# Shaping a minibinder for Stage II sporulation protein P

How does a small protein hold a surface that mixes charged side chains, aromatic rings and exposed backbone? Each polar group it covers gives up water and needs a suitable new partner. That is the problem posed by this site on Stage II sporulation protein P from Oscillospiraceae.

Target sequence: MVLAALTLVLLTVYGNLDTLVGWYQKFAGKNVAIGSQVFSGLSPSENRANRDDDEGTTILEKDESWTDFKSLLPPQTEPAAPADQQRPEGALPIETVNLSTKKGIPYKSGAINNKTEMSAEQVLSALSDDADFKIQLGASEPQVLVVHTHATESYENYDLGYYDPGAASRNEDNAQNMTRVGEALVAQLNAAGICAIQDKTQHDNPQYTGAYDRSRITVQEYLKKYPSIKVVIDVHRDAIQYSDGTRAKPTAQIEGKNAAQIMMIVGCNTSDNELPGYAKNLRFAADLQDVLETSFPDLTRPILFDYRFYNQDLTPANILIEVGGHANTLGEAVYSGELIGRGLAQYLKARAG

Starting binder, 85 residues: RKLIFFHEEGDEMEDLLQRARRALKSGNRDAFFKLIAELLAAIPEFRRHDHRHRRFDDDDDDDDADVIIRDALIDMGDLLIEFLN

Modelled complex:
Amino acid sequence: MVLAALTLVLLTVYGNLDTLVGWYQKFAGKNVAIGSQVFSGLSPSENRANRDDDEGTTILEKDESWTDFKSLLPPQTEPAAPADQQRPEGALPIETVNLSTKKGIPYKSGAINNKTEMSAEQVLSALSDDADFKIQLGASEPQVLVVHTHATESYENYDLGYYDPGAASRNEDNAQNMTRVGEALVAQLNAAGICAIQDKTQHDNPQYTGAYDRSRITVQEYLKKYPSIKVVIDVHRDAIQYSDGTRAKPTAQIEGKNAAQIMMIVGCNTSDNELPGYAKNLRFAADLQDVLETSFPDLTRPILFDYRFYNQDLTPANILIEVGGHANTLGEAVYSGELIGRGLAQYLKARAG
Amino acid sequence: RKLIFFHEEGDEMEDLLQRARRALKSGNRDAFFKLIAELLAAIPEFRRHDHRHRRFDDDDDDDDADVIIRDALIDMGDLLIEFLN
Repeated sequence: MVLAALTLVLLTVYGNLDTLVGWYQKFAGKNVAIGSQVFSGLSPSENRANRDDDEGTTILEKDESWTDFKSLLPPQTEPAAPADQQRPEGALPIETVNLSTKKGIPYKSGAINNKTEMSAEQVLSALSDDADFKIQLGASEPQVLVVHTHATESYENYDLGYYDPGAASRNEDNAQNMTRVGEALVAQLNAAGICAIQDKTQHDNPQYTGAYDRSRITVQEYLKKYPSIKVVIDVHRDAIQYSDGTRAKPTAQIEGKNAAQIMMIVGCNTSDNELPGYAKNLRFAADLQDVLETSFPDLTRPILFDYRFYNQDLTPANILIEVGGHANTLGEAVYSGELIGRGLAQYLKARAG
Repeated sequence: RKLIFFHEEGDEMEDLLQRARRALKSGNRDAFFKLIAELLAAIPEFRRHDHRHRRFDDDDDDDDADVIIRDALIDMGDLLIEFLN
């Protein structure tokens, strides 16, 4: 058993994967879904609009009161490109893309990219279950926790239109990584009178794998210390490129500045019942997406709703946010963190008890 | 050309590993093997998306599919050993 299991793993790394999958199917039965069905939808679909998804959303109307929420803090300064910046040998192109497609199940001003086996009607029915929490404005106890399972995820320093494929896309310096995005988000919440805290632990350093187990422990310790926390957000970025090596930076123009486009990820419950509160997370994400998209058109990509755990069982509103990709600049991502914080503050004020 | 979301795909494999670890600790044998099978099924597609862009060092880049796959397989092997004990 042990040697057979290790042989299976080693064959997967360096062997014929089709032979390995065939062996597993022979001994475990033929019920295993082949990854092509599960992962073929991870890329954007072909560039055609799906025009028939709109008709199921009559019960939820866009709230006009959520428009044009101003920043409560001065904008954070972006680093300027060095005047003598040189294109490195072997540099590859960066291309600006718009991933705010509204493809999926429409909901108010946003959309849900449903990767589950639930029908559109079942997803919309799940959204009828309102979030069951309230926050306390002006409280000294934290209401929101921001964490980073992959804290060392980083961005480009400057908007140059190319990248060095030999350069790392992770950075252990918290001045230059994902924690800057979380910092901007949390600063906006606190400026709006919502007590929020950020954990800057690098759960992906020195080891990448197991980071979600480590961040789970971190969040559980915060919840034990601060039972007032109602919202937990895990803030990440994606790594987005074309098959030819061109990297993509999903970007929107907001208030005359470039912002990294964002995607919320909500996990769906399975028969193991690890996410019994998934519908409330989805409603929270969908309502937050509406606030953000109403105030900041094109900021949001459709919500990814898929079979993921991501430690989303821990609070009444528990989601993951992808802030752009590694080809965005840190300045673009930090600005998106600010915009998320402004929209979340607006949403949470409507829920103050 | 096709747009590829490497971090999302790598995160899915880490998620399958975490869920498999949780299933093992709870004694849910059926869930454990289902999750291991899903992980094994995911690897060919993830690796295929990456191999045409090998201009890079093959070490230490968290965006390199081979590094992510290697680490996932080591963790899966450790889980399988734990299951047998």

All structures and binding changes here are computed predictions, and none is an experimental observation. Each candidate adds script-chosen mutations to the parent, the best design so far, and replaces it only if predicted to bind better.

## 1. I4T+A41S+D62E

Where does I4T+A41S+D62E stand relative to the parent? About level in predicted binding, so the parent stays.

In the binder's strand, Thr4 keeps the backbone pairing that Ile4 makes with target Gln241, a bond that needs no particular side chain. Loop residue Glu62 still meets target Arg170, while helix 2 position 41 trades target Ile34 for a faint contact with Pro44.

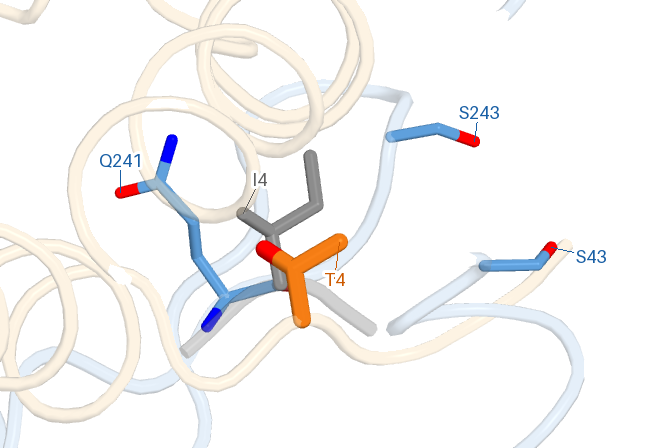
I4T near target Gln241 and Ser243, with the old side chain gray, the new one orange and target residues blue. These views use one predicted model apiece and draw its polar contacts as dashes; the description keeps to bonds found in a majority of the models.

## 2. F6L+D15F+E45Q

Does F6L+D15F+E45Q impair binding? Yes, severely, according to the prediction.

The binder cannot be placed reliably. In the parent's helix 1, Phe6 lies against target Ala239 and Asp15 hydrogen-bonds to the backbone of target Phe309 and Tyr310; Glu45 in helix 2 is peripheral. Phenylalanine cannot make Asp15's side-chain bonds, a plausible but unisolated cause.

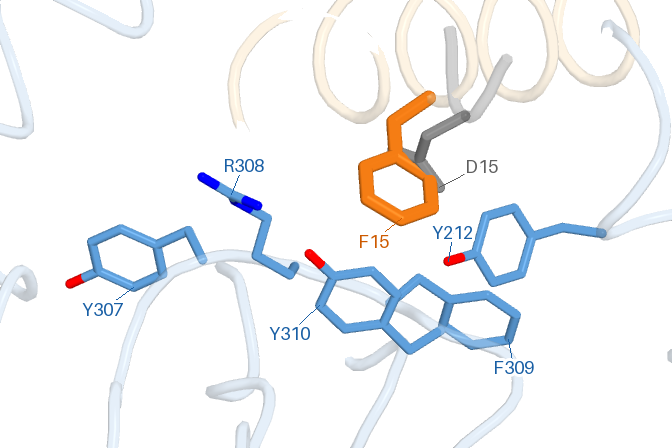
D15F beside target Arg308, Phe309 and Tyr310.

## 3. F5I+Q18R+R22Y

Should I prioritize F5I+Q18R+R22Y? No, predicted binding falls sharply.

The binder docks differently, and strand position 5 loses target Leu42 and Leu99. In helix 1, position 18 gives up its hydrogen bond to target Asn311, position 22 loses its salt bridge to target Glu274, and both leave target Phe309. The larger replacements may not fit the helix's original seat.

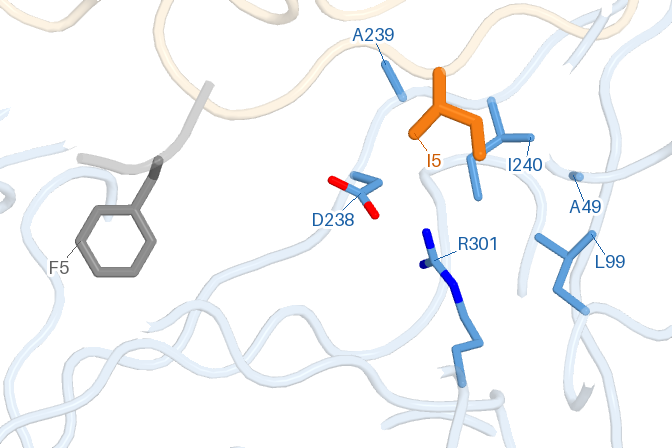
F5I near target Leu99, Asp238 and Ile240, with the old binder laid onto the new pose.

## 4. R1V+E8F+D11I

Is R1V+E8F+D11I likely to reinforce the interaction? No, it is predicted to undermine it badly.

At the binder's tip, Val1 lacks Arg1's salt bridges to target Glu95 and Asp244. In helix 1, Phe8 loses the backbone bond to target Asp238, and Ile11 cannot hydrogen-bond to target Tyr212. Greasy side chains probably leave these polar partners unsatisfied.

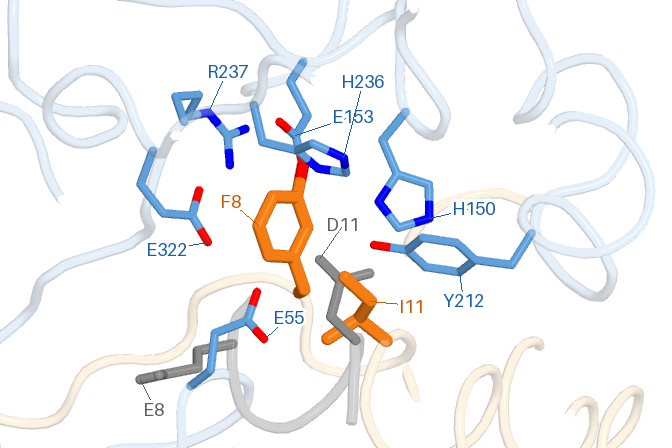
D11I and E8F among target His150, Tyr212 and Glu322.

## 5. R19L+R55Y+D75E

How does R19L+R55Y+D75E compare with the parent? Far behind in computed binding.

Leu19 in helix 1 still touches target Phe309 but loses arginine's bond to the target Tyr307 backbone. In helix 3, Glu75 loses aspartate's bond to target Thr209. Binder loop position 55 has no lasting contact either way, so the lost bonds seem the likelier explanation.

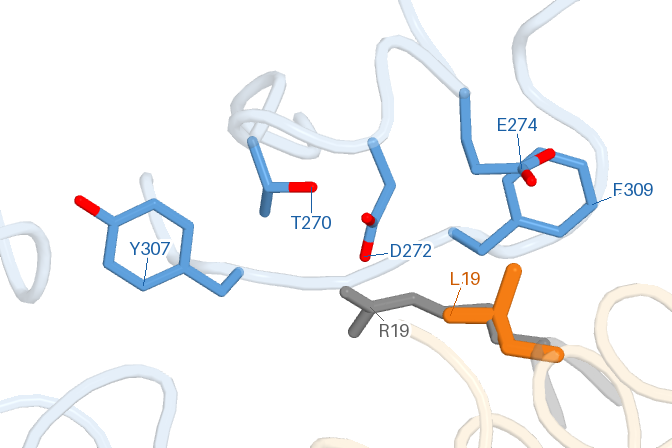
R19L near target Glu274, Tyr307 and Phe309.

## 6. E14T+L73G

Does E14T+L73G weaken binding? Yes, the predicted loss is large.

No dependable docking emerges. In the parent, Glu14 of helix 1 rests on target Tyr208, and Leu73 of helix 3 on target Thr12 and Val13. Glycine removes that nonpolar side chain, and both replacements favor helices less, so the fold itself may suffer.

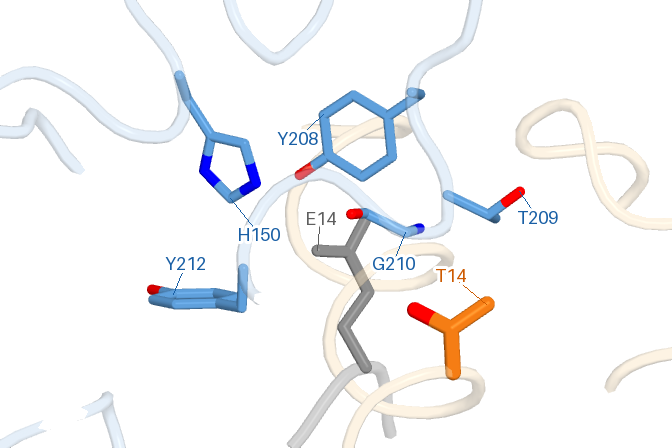
E14T near target Tyr208 and Thr209, with the variant laid onto the parent's pose.

## 7. R1M+R22Y+H53R

Is R1M+R22Y+H53R worth prioritizing? No, expected binding drops steeply.

The binder's placement becomes uncertain. Its loop residue His53 only grazes the target in the parent, whereas Arg1 and Arg22 pair with target acids. Losing those charges may matter, but the mutations' effects cannot be separated.

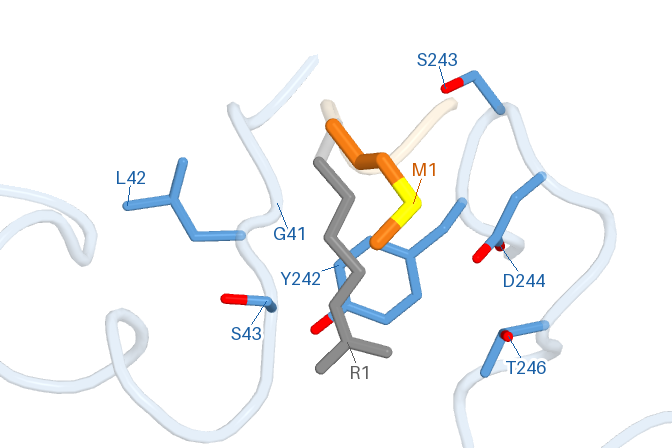
R1M near target Tyr242, Ser243 and Asp244.

## 8. F33M+A42D+L73N

Would F33M+A42D+L73N strengthen the interaction? No, the modelled interaction is much weaker.

Polar Asn73 loses leucine's contact with target Thr12 and Val13, and the binder shifts. Both candidates that replace Leu73 fare badly, hinting at a need for a hydrophobic side chain. Helix 2 positions 33 and 42 make no stable target contact but could affect folding.

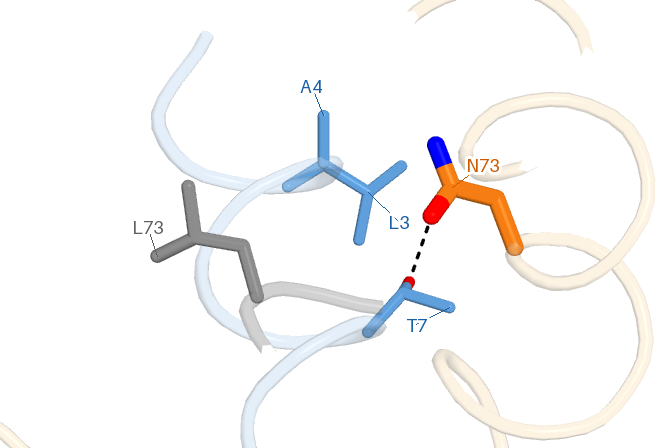
L73N near target Leu3, Ala4 and Thr7, with the old binder laid onto the new pose.

## 9. K2M+I43F+D62E

Where does K2M+I43F+D62E rank against the parent? Far behind, by prediction.

Just before the binder's strand, Met2 keeps the backbone bonds to target Ser243. Helix 2 position 43 remains without a firm contact, and Glu62 leaves target Arg170 as the binder shifts. D62E also appears in the level first candidate, and these local contacts do not explain so large a loss.

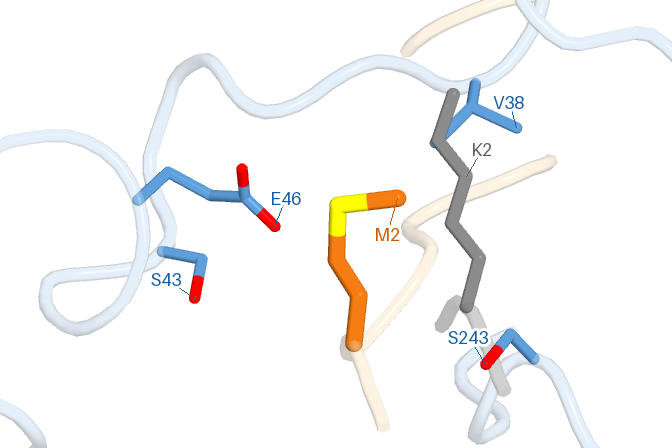
K2M near target Ser43, Glu46 and Ser243.

## 10. H7S+E38K+L84V

Does H7S+E38K+L84V impair binding? No, it improves predicted binding and becomes the parent.

In helix 1, the smaller Ser7 gives up histidine's bonds to target His150 and Glu153 but hydrogen-bonds to target Arg237 and keeps its backbone bond to Asp238. In helix 2, previously unengaged position 38 now touches target Val38 and forms a salt bridge with target Asp272. Binder Arg19 also reaches Asp272, while Val84 in helix 3 loses target Val2. Better charge pairing may drive the gain, though no mutation is tested alone.

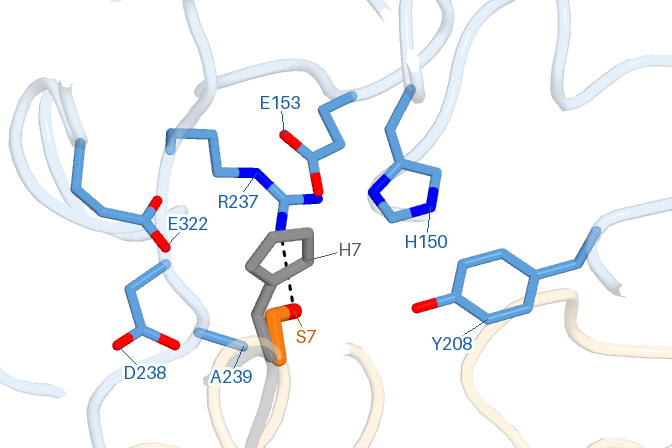
H7S among target His150, Glu153, Arg237 and Asp238.

## 11. D15T+R21Q

Should D15T+R21Q be high on my list to make? No, computed binding falls a long way.

The complex has no trustworthy arrangement. In helix 1, threonine removes the carboxylate that bonds to the backbone of target Phe309 and Tyr310, and neutral Gln21 cannot keep the salt bridge to target Asp213. Either loss could be responsible.

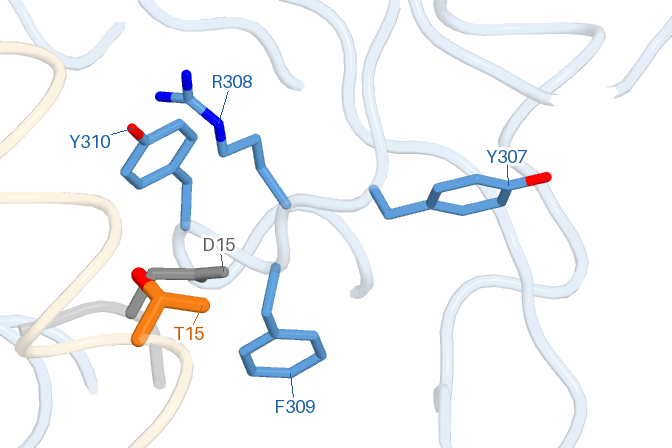
D15T beside target Arg308, Phe309 and Tyr310.

## 12. E8D+D71E

Is the interaction likely to be reinforced by E8D+D71E? Yes, it is predicted to strengthen, and both mutations carry forward.

Binder Asp8 retains glutamate's salt bridge to target Arg308 and backbone bond to target Asp238. In helix 3, Asp71 only brushes target Thr209, whereas Glu71 lies along the target loop and bonds to the backbone of Tyr208 and Thr209. Both charges are unchanged, suggesting that reach makes the difference.

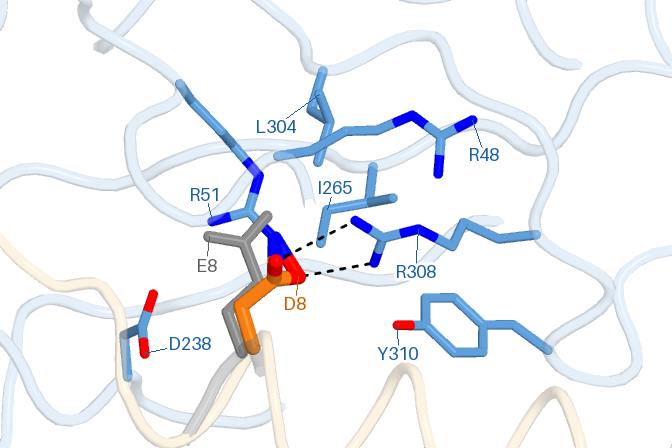
E8D near target Asp238, Leu304 and Arg308.

## 13. R47K+A72H

Where does R47K+A72H stand against the parent? Behind it in predicted binding.

In helix 2, Arg47 lies against target Leu17 and Val21 and pairs with target Asp18; lysine holds none of these despite its matching charge. His72 in helix 3 gains a bond to target Thr209, but binder Glu14 and Leu17 lose touch with that residue. The new bond apparently fails to cover the losses.

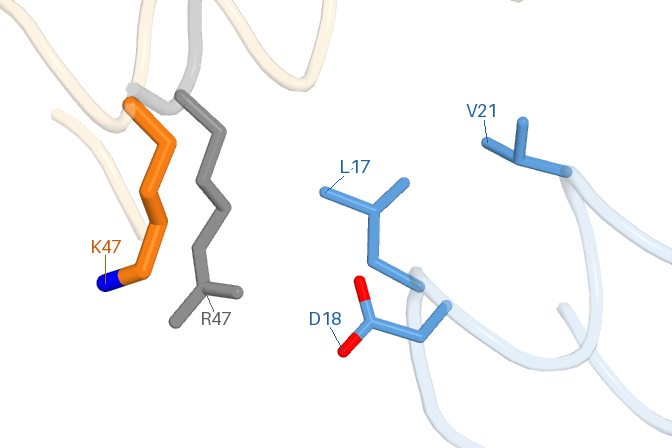
R47K beside target Leu17, Asp18 and Val21.

## 14. D15Q+L40V

Is binding impaired by D15Q+L40V? Yes, modelled binding is weaker.

Binder Gln15 keeps the bonds to the target backbone but loses target Arg308, and Val40 in helix 2 loses target Tyr24. Binder Ser7 and Asp8 also release their backbone bonds to target Asp238. The retained bonds may explain why this setback is milder than those involving Phe15 or Thr15, although the accompanying mutations differ.

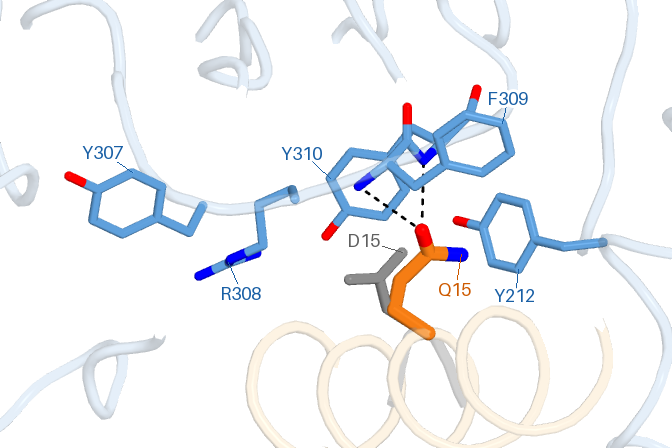
D15Q among target Tyr212, Arg308, Phe309 and Tyr310.

## 15. E12H+E14D+D64E

Should I give E12H+E14D+D64E priority? Yes, predicted binding rises, making this the new parent.

In helix 1, His12 removes a negative charge near target Asp306 and settles against target Arg308. The shorter Asp14 exchanges a bond to target His150 for bonds to the backbone of target Gly210, Ala211 and Tyr212. A target helix begins there, and its exposed amides should suit a carboxylate. In helix 3, Glu64 keeps the salt bridge to target Arg170 and adds a bond to target Ser169. All three mutations may contribute.

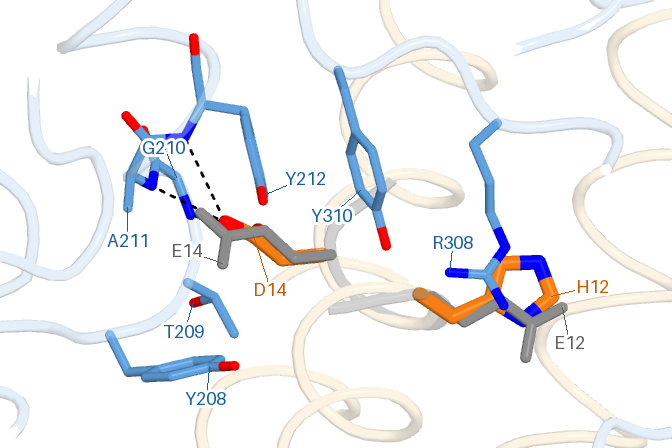
E14D and E12H near target Gly210, Ala211, Tyr212 and Arg308.

## 16. I4Y+F5S+D11H

Will I4Y+F5S+D11H reinforce the interaction? No, predicted binding is about unchanged, and the parent stays.

Binder Tyr4 preserves the strand pairing. Ser5 trades phenylalanine's contacts with target Leu99 and Ile240 for a hydrogen bond to target Asp238. His11 bonds to target Glu153, an acid that Asp11 sits uncomfortably near, but loses bonds to target Tyr212 and His236. Gains and losses may cancel.

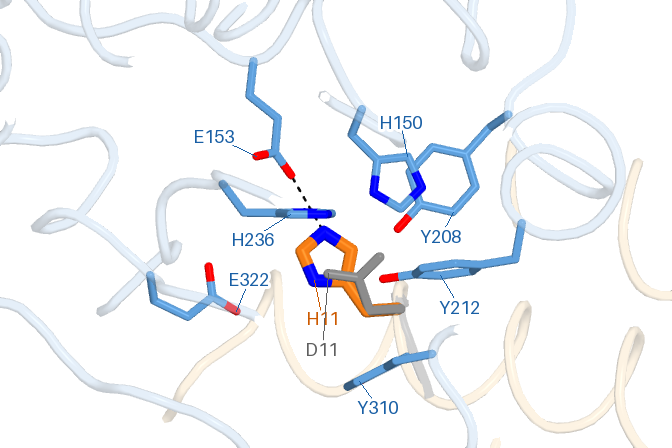
D11H among target His150, Glu153, Tyr212 and His236.

## 17. R19G+A37M+A72M

How does R19G+A37M+A72M stand beside the parent? Roughly level in computed binding, so it is not carried forward.

Binder Gly19 loses arginine's bonds to target Asp272, Asn273 and Tyr307. However, binder Arg22 picks up Asn273, and Met72 leans on target Thr209; Met37 in helix 2 finds no lasting partner. The new contacts may compensate, though they do not fully explain why losing so much costs so little.

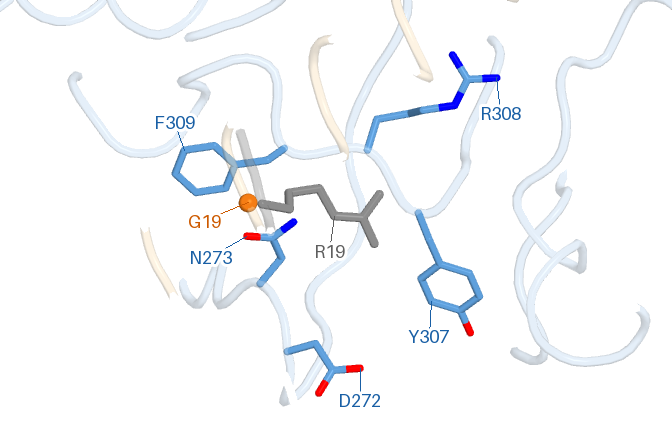
R19G near target Asp272, Asn273 and Tyr307.

## What does this target want from a binder?

The best design is candidate 15, predicted to bind far better than the start. It carries H7S+E8D+E12H+E14D+E38K+D64E+D71E+L84V.

Final sequence: RKLIFFSDEGDHMDDLLQRARRALKSGNRDAFFKLIAKLLAAIPEFRRHDHRHRRFDDDDDDDEADVIIREALIDMGDLLIEFVN

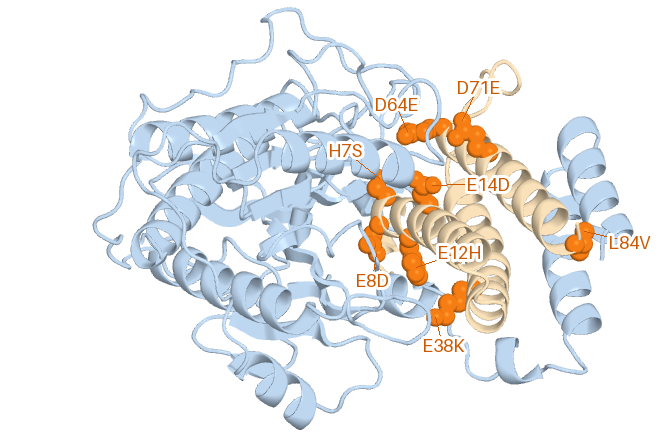
The final complex, with the target pale blue, the binder pale orange and side chains that differ from the start as orange spheres.

Because the mutations come in groups, preferences at single positions are inferences. The predictions favor an interface built on the binder's short strand and first helix. Binder positions 4 and 6 pair backbone to backbone with target Gln241 and Ala239, and position 4 accommodates isoleucine, threonine or tyrosine.

They also favor carboxylates of a length that reaches target backbone: binder Asp14 at target Gly210 to Tyr212, Asp15 at Phe309 and Tyr310, and Glu71 at Tyr208 and Thr209. Around these, the favored design matches charges, pairing binder Arg1 with target Glu95 and Asp244, Asp8 with Arg308, Arg21 with Asp213, Lys38 with Asp272, Arg47 with Asp18, and Glu64 with Arg170. It has a small polar residue at binder position 7, no acid at 12, hydrogen-bonding side chains at 11, 18 and 75, and a hydrophobic one at 73.

The predictions disfavor candidates that put nonpolar side chains at binder positions 1, 8, 11 or 15, or strip away Leu73. Conservative swaps also deserve care: exchanges between aspartate and glutamate accompany both predicted gains and losses, so side-chain length should be chosen for the partner it must reach.